The target is an ASCH/PUA domain-containing protein from Hymenobacter. The chemical problem at this site is one of mixed demands. The binder must cover exposed oily and aromatic side chains, yet it must also answer positive and negative charges that lie close together on strands and loops. A surface that is merely greasy leaves the charges unmet, and one that is merely charged gives the oily patches nothing to rest against. The binder is a minibinder of 72 residues folded as three helices. No binding was measured here: both the structures and the effects described below are computed by a structure prediction model.

Target sequence: MTTSLTSYSDAIAPQFQITDPTHRQTHDLKTWPECFAAVKAGNKPFDVRRNEENFQVGDLLMLREFDPDTEQYTGRTITRWVSYVLQGGLFGVQPDWCVLGFSELAPIPTGMTDIRLW

Starting binder sequence: GLSEREKARLRRQAKQLLYFAKRAREAGRPDPKLDRAIEGFFEEVDDRAEERGQPKPSEPVAPYRELWRRLQ

This is the structural model for those sequences.
């Protein structure tokens, strides 16, 4: 058994609730090549879009690169976890929109420090 | 190649994704979108490895690819 983050996890993600893992949503997001490259480089850890899918912290995002010149998906994808949702209506963000913060690793909820696969 | 810190990060990413895939299957409710996101993760790893010219046998997530194959 590997000791992992316990007290740090409790401090970093106070809003992240332990939810039933079988109800985790995964969202397909069309992503323009320039944005895709920036996310891949670690320079763009967020996305701004209409909140049509009820995005929640802990959801997965499949960012699918879409080339607007060819009007085709390139086949490249990036997988990220939603780490924060700023719902619109504040800070100049339109009410039907949101800012999705995301990360390569799941937000660490209380309890995930004991994850064992096998 | 990859630093030990980068390898550890990749293993943690794979482990987290497979954890949820395994839990969904144990509950009798496999999630096809989660499965596709897992495939996307491995594709991202492959894409970055190709850019670096990395040999396949030294890949840090190889054990997790095997576990993923067995889950399917």
């Amino acid at each position: 058994m590997t000791t992992s983050l316990t007290s740090y996890s409790d401090a970093i993600a106070p809003q992240f609730q332990i939810t039933d893992p079988t109800h985790r949503q995964t969202h397909d997001l069309k992503t323009w090549p320039e944005c895709f490259a920036a996310v891949k480089a670690g320079n763009k850890p967020f996305d701004v879009r209409r909140n049509e899918e009820n995005f929640q912290v802990g959801d997965l995002l499949m960012l699918r690169e879409f080339d607007p010149d060819t009007e085709q998906y390139t086949g490249r994808t990036i997988t990220r976890w939603v780490s924060y949702v700023l719902q619109g209506g504040l800070f100049g963000v339109q009410p039907d929109w949101c800012v999705l913060g995301f990360s390569e690793l799941a937000p660490i909820p209380t309890g995930m420090t004991d994850i064992r696969l096998w | 190649g990859l630093s030990e810190r980068e390898k550890a990060r990749l293993r943690r990413q794979a482990k987290q994704l497979l954890y949820f895939a395994k839990r969904a299957r144990e509950a009798g409710r496999p999630d096809p979108k989660l499965d596709r996101a897992i495939e996307g993760f491995f594709e991202e790893v492959d894409d970055r490895a190709e850019e670096r010219g990395q040999p396949k046998p030294s890949e840090p997530v190889a054990p997790y690819r095997e576990l993923w194959r067995r889950l399917q």

In the starting model, helix 1 of the binder supplies most of the contacts. Its Leu17 and Phe20 cover the target's Trp81, its Gln13 and Gln16 lie against the target's Leu105, and its Arg9 pairs with the target's Glu104. Helix 2 runs beside the target's strands, and helix 3 reaches the target's Leu117 and Trp118. This design is the first reference. Each step alters the current reference, which changes only when a step is predicted to improve on it.

## Step 1: Lys33→Ser

With Lys33→Ser, this binder is predicted to grip the target much worse. Lys33 sits in helix 2, where its long side chain lies against the target's Thr26. With serine, the model no longer places the interface reliably, so no new contact can be read. A likely reason is length: serine is too short to cover what lysine covers. The reference stays as it is.

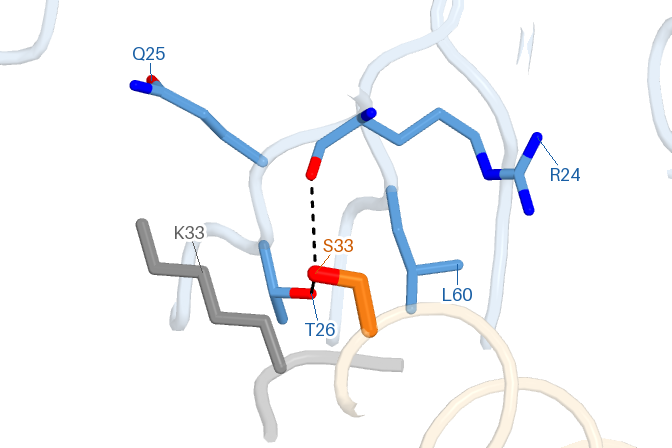
Lys33→Ser beside the target's Arg24, Gln25, Thr26 and Leu60, with the old side chain in gray, the new one in orange and the target's residues in blue. Only one of the repeated predictions is pictured each time, with dashes for its possible hydrogen bonds; the text follows the consensus of the predictions, so the two can differ.

## Step 2: Arg9→Tyr and Arg36→His

Assuming the binder acquires Arg9→Tyr and Arg36→His, the complex with the target is predicted to be far less stable. In the reference, Arg9 on helix 1 forms a salt bridge with the target's Glu104, and Arg36 on helix 2 rests on the target's Met62. The variant has no dependable modelled pose. Tyrosine carries no charge to offer Glu104, which may contribute, but the two substitutions are not tested apart. Neither is kept.

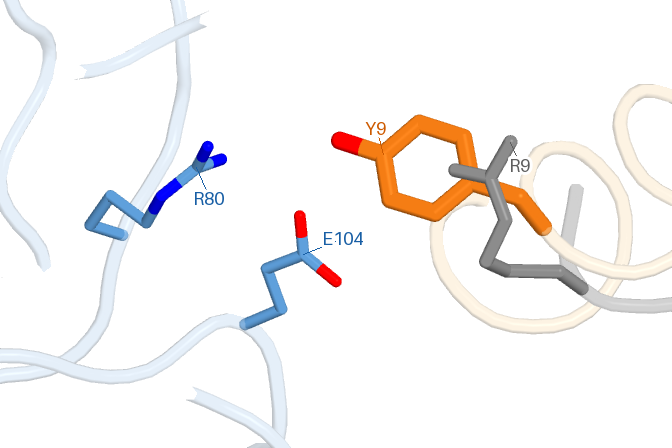
Arg9→Tyr beside the target's Arg80 and Glu104.

## Step 3: Gln13→Glu

Applied to the reference, Gln13→Glu is predicted to be binding-neutral. Gln13, on helix 1, covers the target's Glu104 and Leu105. Glu13 instead hydrogen-bonds to the target's Thr79, and the whole pose shifts. Gln16 and Tyr19 gain contacts, while Lys15, Ala37 and Glu44 lose some. Glutamate is close to glutamine in size but negatively charged, so it probably sits less comfortably near Glu104; the gains elsewhere may offset this. The reference keeps Gln13.

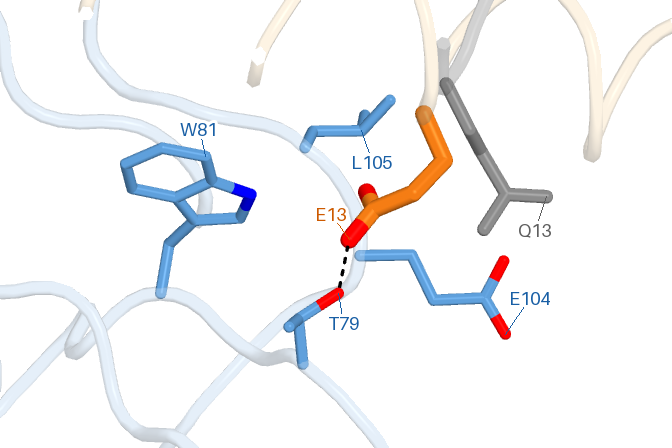
Gln13→Glu beside the target's Thr79, Trp81, Glu104 and Leu105.

## Step 4: Ala37→Met

Ala37→Met on the target: probable severe impairment, as predicted. Ala37 lies on helix 2, close enough to the target's strand for its backbone to hydrogen-bond to Thr79. The methionine variant yields no trustworthy placement. The plausible inference is bulk: methionine is much larger than alanine and may not fit where the helix runs this close. Ala37 remains in the reference.

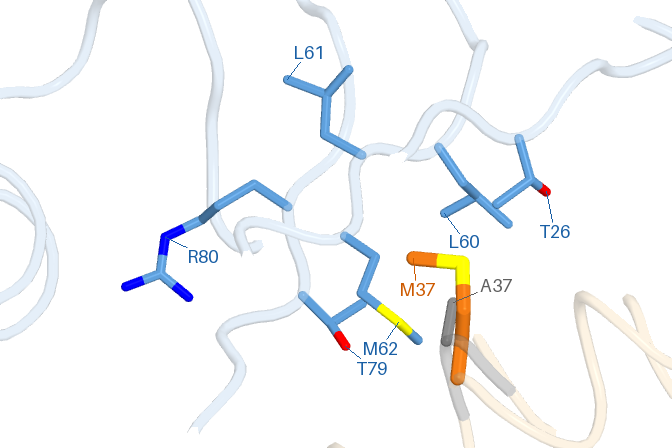
Ala37→Met beside the target's Thr26, Leu60, Leu61, Met62, Thr79 and Arg80.

## Step 5: Gln13→His and Glu51→Ala

With Gln13→His and Glu51→Ala, this binder is predicted to grip the target far worse. Gln13 touches the target's Glu104 and Leu105 from helix 1; Glu51, toward the end of helix 2, forms a salt bridge with the target's Lys40. Alanine cannot make that salt bridge, but the model gives no reliable pose for the pair, and the contacts do not show which substitution matters more. The reference is unchanged.

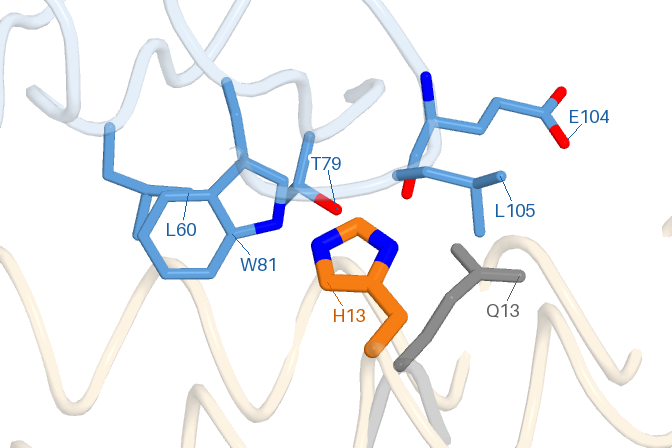
Gln13→His beside the target's Leu60, Thr79, Trp81, Glu104 and Leu105.

## Step 6: Ala24→Lys

Assuming the binder acquires Ala24→Lys, the complex with the target is predicted to be more stable. Ala24, near the end of helix 1, has no lasting contact with the target. Lys24 lies against the target's Thr22 and hydrogen-bonds to the backbone of the target's Thr22 and Arg24. Tyr19 also gains contact with the target's Met112. The likely benefit is a long, polar side chain where alanine offers almost nothing. Lys24 is carried forward into a new reference.

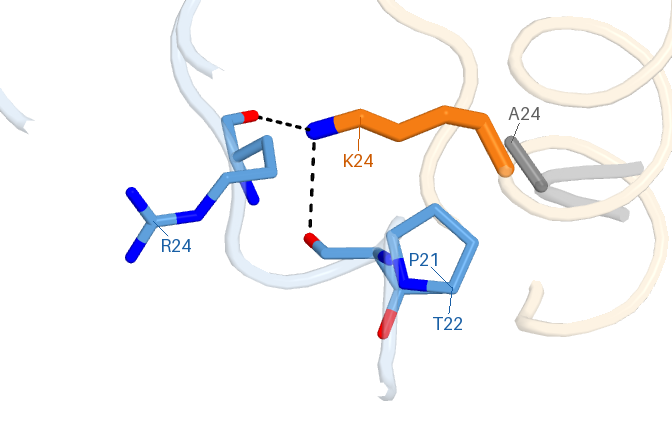
Ala24→Lys beside the target's Pro21, Thr22 and Arg24.

## Step 7: Lys24→Glu

Applied to the reference, Lys24→Glu is predicted to disfavor binding. The substitution reverses the charge at the position just changed. Glu24 forms a salt bridge with the target's Arg24 but gives up lysine's contacts with Thr22 and the backbone there. Nearby, the binder's Arg23 leaves the target's Pro21 and Ala27 leaves Thr22, although Leu67 gains Leu117. The new salt bridge apparently does not repay these losses. The reference keeps Lys24.

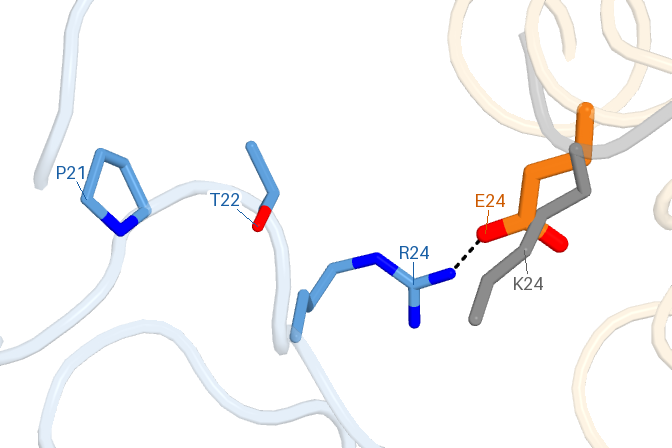
Lys24→Glu beside the target's Pro21, Thr22 and Arg24.

## Step 8: Gln16→Arg

Gln16→Arg on the target: probable severe impairment, by the model's estimate. Gln16 lies in the middle of helix 1, against the target's Leu105 and Ala106, and its side chain hydrogen-bonds to the backbone of Ala106. With arginine the predicted pose is no longer dependable. A larger, charged side chain is probably a poor match for this largely apolar spot. Gln16 stays.

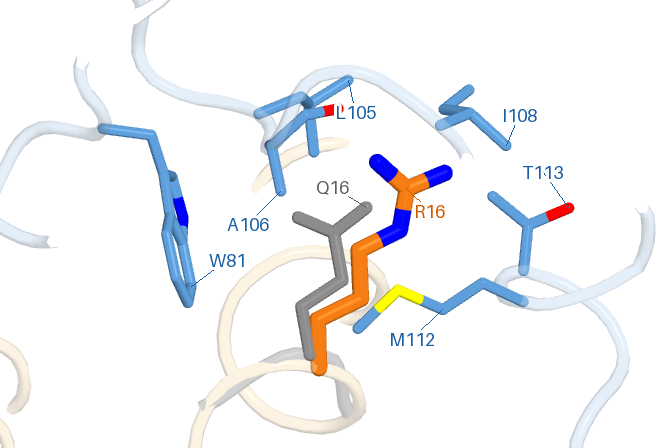
Gln16→Arg, laid onto the earlier design's pose, beside the target's Trp81, Leu105, Ala106, Ile108, Met112 and Thr113.

## Step 9: Arg29→Tyr

With Arg29→Tyr, this binder is predicted to grip the target about the same. Arg29 sits in the loop between helices 1 and 2 and only grazes the target's Thr22 and His23. Tyr29 makes no lasting contact, and Lys15 loses its hold on the target's Leu117. Since Arg29 contributes little in the reference, there is probably little to lose by replacing it. The reference keeps arginine.

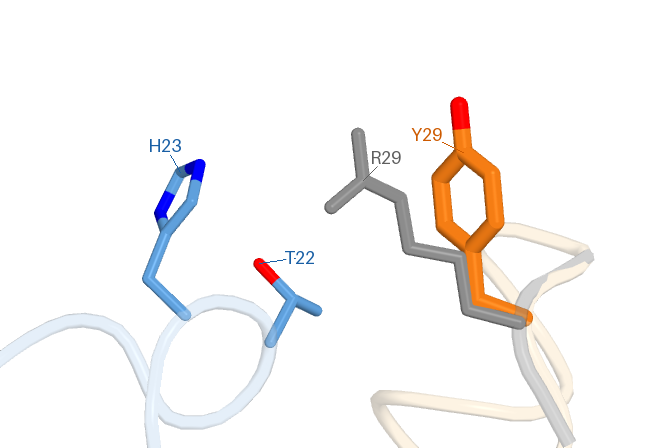
Arg29→Tyr beside the target's Thr22 and His23.

## Step 10: Gln13→Arg

Assuming the binder acquires Gln13→Arg, the complex with the target is predicted to be more stable. Arg13 keeps glutamine's contacts with the target's Glu104 and Leu105 and adds a salt bridge with Glu104. There are costs: it lies close to the target's Arg80, a like charge, and Leu18, Tyr64 and Leu71 each lose a contact with Leu117 or Trp118. The opposite charge facing Glu104 is the likeliest source of the gain. Arg13 joins Lys24 in the new reference.

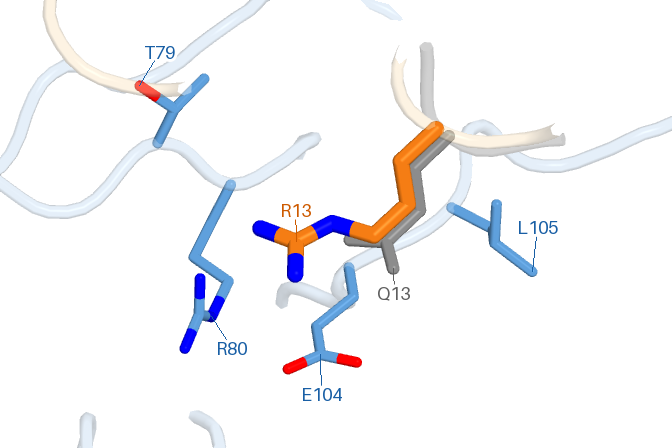
Gln13→Arg beside the target's Thr79, Arg80, Glu104 and Leu105.

## Step 11: Glu51→Arg and Leu67→Tyr

Applied to the reference, Glu51→Arg and Leu67→Tyr are together predicted to be binding-neutral. Arg51 replaces a salt bridge with the target's Lys40 by like charges near Lys40 and Arg76. On helix 3, Tyr67 keeps leucine's contact with the target's Trp118 and adds Leu117. Lys15, Gln16 and Leu18 also gain contacts. The unfavorable charge may be offset by these additions, but the pair cannot be separated. Neither substitution is carried forward.

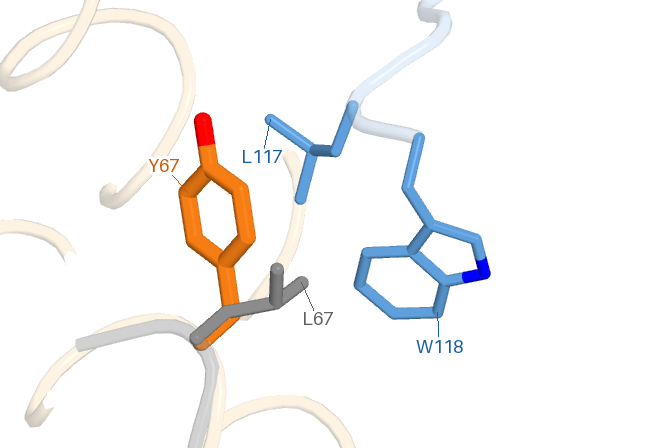
Leu67→Tyr beside the target's Leu117 and Trp118.

## Step 12: Arg12→Leu and Arg48→Lys

Arg12→Leu and Arg48→Lys on the target: probable improvement, as predicted. On helix 1, Leu12 keeps arginine's contact with the target's Leu105 but gives up a salt bridge with Asp114. On helix 2, Lys48 retains Arg48's contacts with the target's Lys40, including a hydrogen bond to its backbone, and gains a salt bridge with Glu104. An oily side chain suits Leu105, and a positive one suits Glu104, but the credit cannot be divided. Both substitutions enter the new reference.

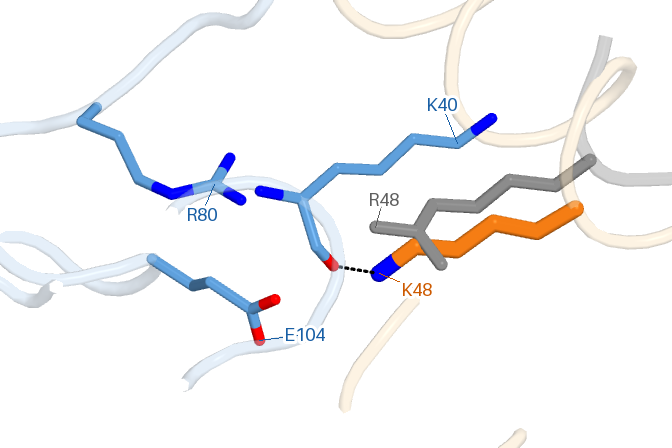
Arg48→Lys beside the target's Lys40, Arg80 and Glu104.

## Step 13: Leu18→Arg

With Leu18→Arg, this binder is predicted to grip the target worse. Leu18, on helix 1, rests against the target's Leu117. Arg18 finds no lasting partner, and the neighboring Tyr19 loses the target's Pro21. A charged side chain is probably a poor substitute for an oily one facing leucine. Leu18 stays in the reference.

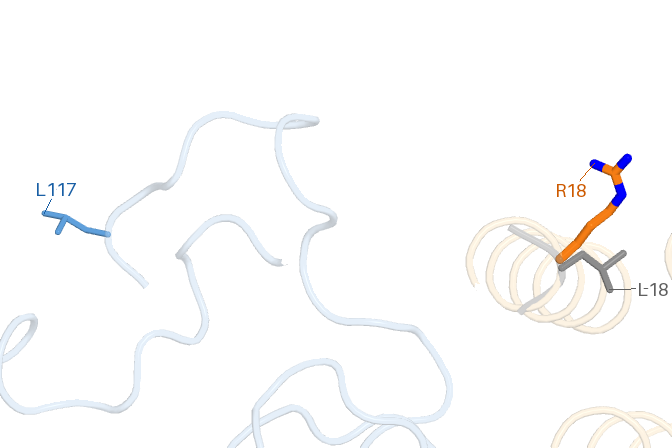
Leu18→Arg beside the target's Leu117.

## Step 14: Gln16→Lys

Assuming the binder acquires Gln16→Lys, the complex with the target is predicted to be far less stable. Lys16 still hydrogen-bonds to the backbone of the target's Ala106 and touches Ala106 and Ile108, but it loses Leu105, and Tyr19 loses Pro21. Since the hydrogen bond survives, its loss cannot be the explanation; a positive charge among apolar neighbors may be. The reference keeps Gln16.

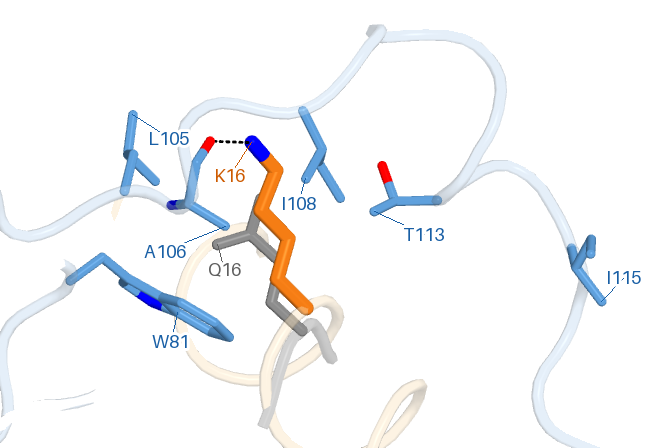
Gln16→Lys beside the target's Trp81, Leu105, Ala106, Ile108, Thr113 and Ile115.

## Step 15: Gln16→Ala and Lys33→Arg

Applied to the reference, Gln16→Ala and Lys33→Arg are together predicted to disfavor binding. Ala16 touches the target's Trp81 and Met112 but loses Leu105, Ala106 and the hydrogen bond. Arg33 holds the same contact with Thr26 as lysine did. Leu12 also loses Leu105. Suspicion falls on position 16, where alanine is small and cannot hydrogen-bond through its side chain, though the pair is not split. Neither substitution is kept.

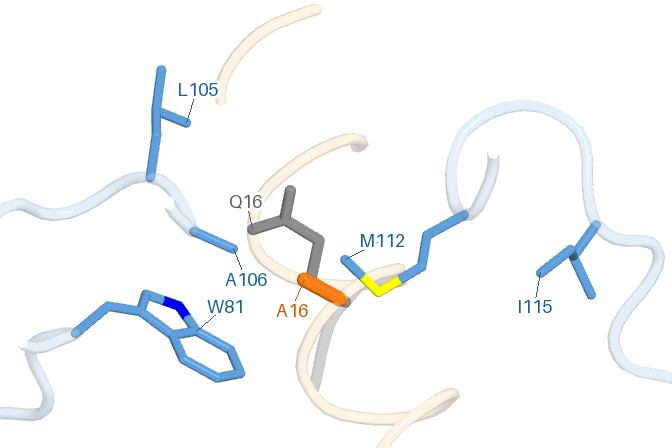
Gln16→Ala beside the target's Trp81, Leu105, Ala106, Met112 and Ile115.

## Step 16: Leu34→Phe

Leu34→Phe on the target: probable wash, as predicted. Leu34, on helix 2, makes only slight contact with the target's Thr26 and Leu60. Phe34 settles against Leu60 and Trp81, and Arg29, Lys33 and Ala37 each gain a contact. In exchange, Tyr19 loses Pro21 and Phe20 loses the target's Arg24. The larger aromatic ring probably gains locally what is lost on helix 1. The reference keeps Leu34.

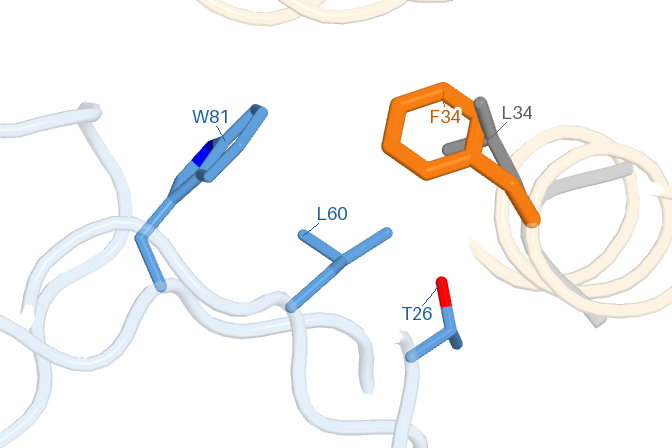
Leu34→Phe beside the target's Thr26, Leu60 and Trp81.

## What this site asks of a binder

The best design overall is the reference set at step 12. It carries Arg12→Leu, Gln13→Arg, Ala24→Lys and Arg48→Lys, and is predicted to bind far better than the starting design.

Final binder sequence: GLSEREKARLRLRAKQLLYFAKRKREAGRPDPKLDRAIEGFFEEVDDKAEERGQPKPSEPVAPYRELWRRLQ

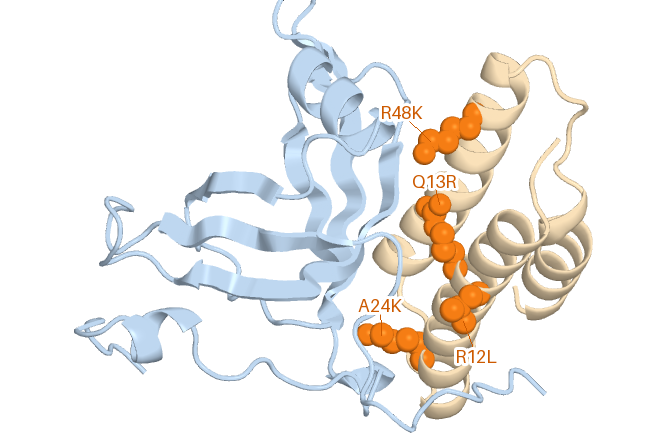
The whole final complex, with the target in pale blue, the binder in pale orange and the side chains that differ from the start as orange spheres.

The predictions favor a helix 1 that combines oily and positive side chains. Position 16 is the most demanding: glutamine outperforms arginine and lysine, and probably alanine, so a neutral polar side chain looks best there and a positive charge is to be avoided. Position 18 needs an oily residue for the target's Leu117. Position 13 favors arginine, which can pair with the target's Glu104; glutamate is merely tolerated. Position 24 favors lysine over both alanine and glutamate, even though glutamate finds a salt bridge.

On helix 2, position 37 should stay small, and position 33 appears to need more than serine's short reach; arginine keeps the contact there but is not tested alone. Leucine at 12 and lysine at 48 are favored as a pair, with their separate shares unknown. Keeping arginine at 9 and 36 is prudent, though that evidence also comes from a pair. Positions 29 and 34 seem tolerant of the aromatic residues tried. Position 51 remains unsettled, because its two variants each came with another substitution and fared differently. Phe20 and Leu17 contact the target's Trp81 throughout the final model, but neither was varied, so their importance is an expectation and not a tested result.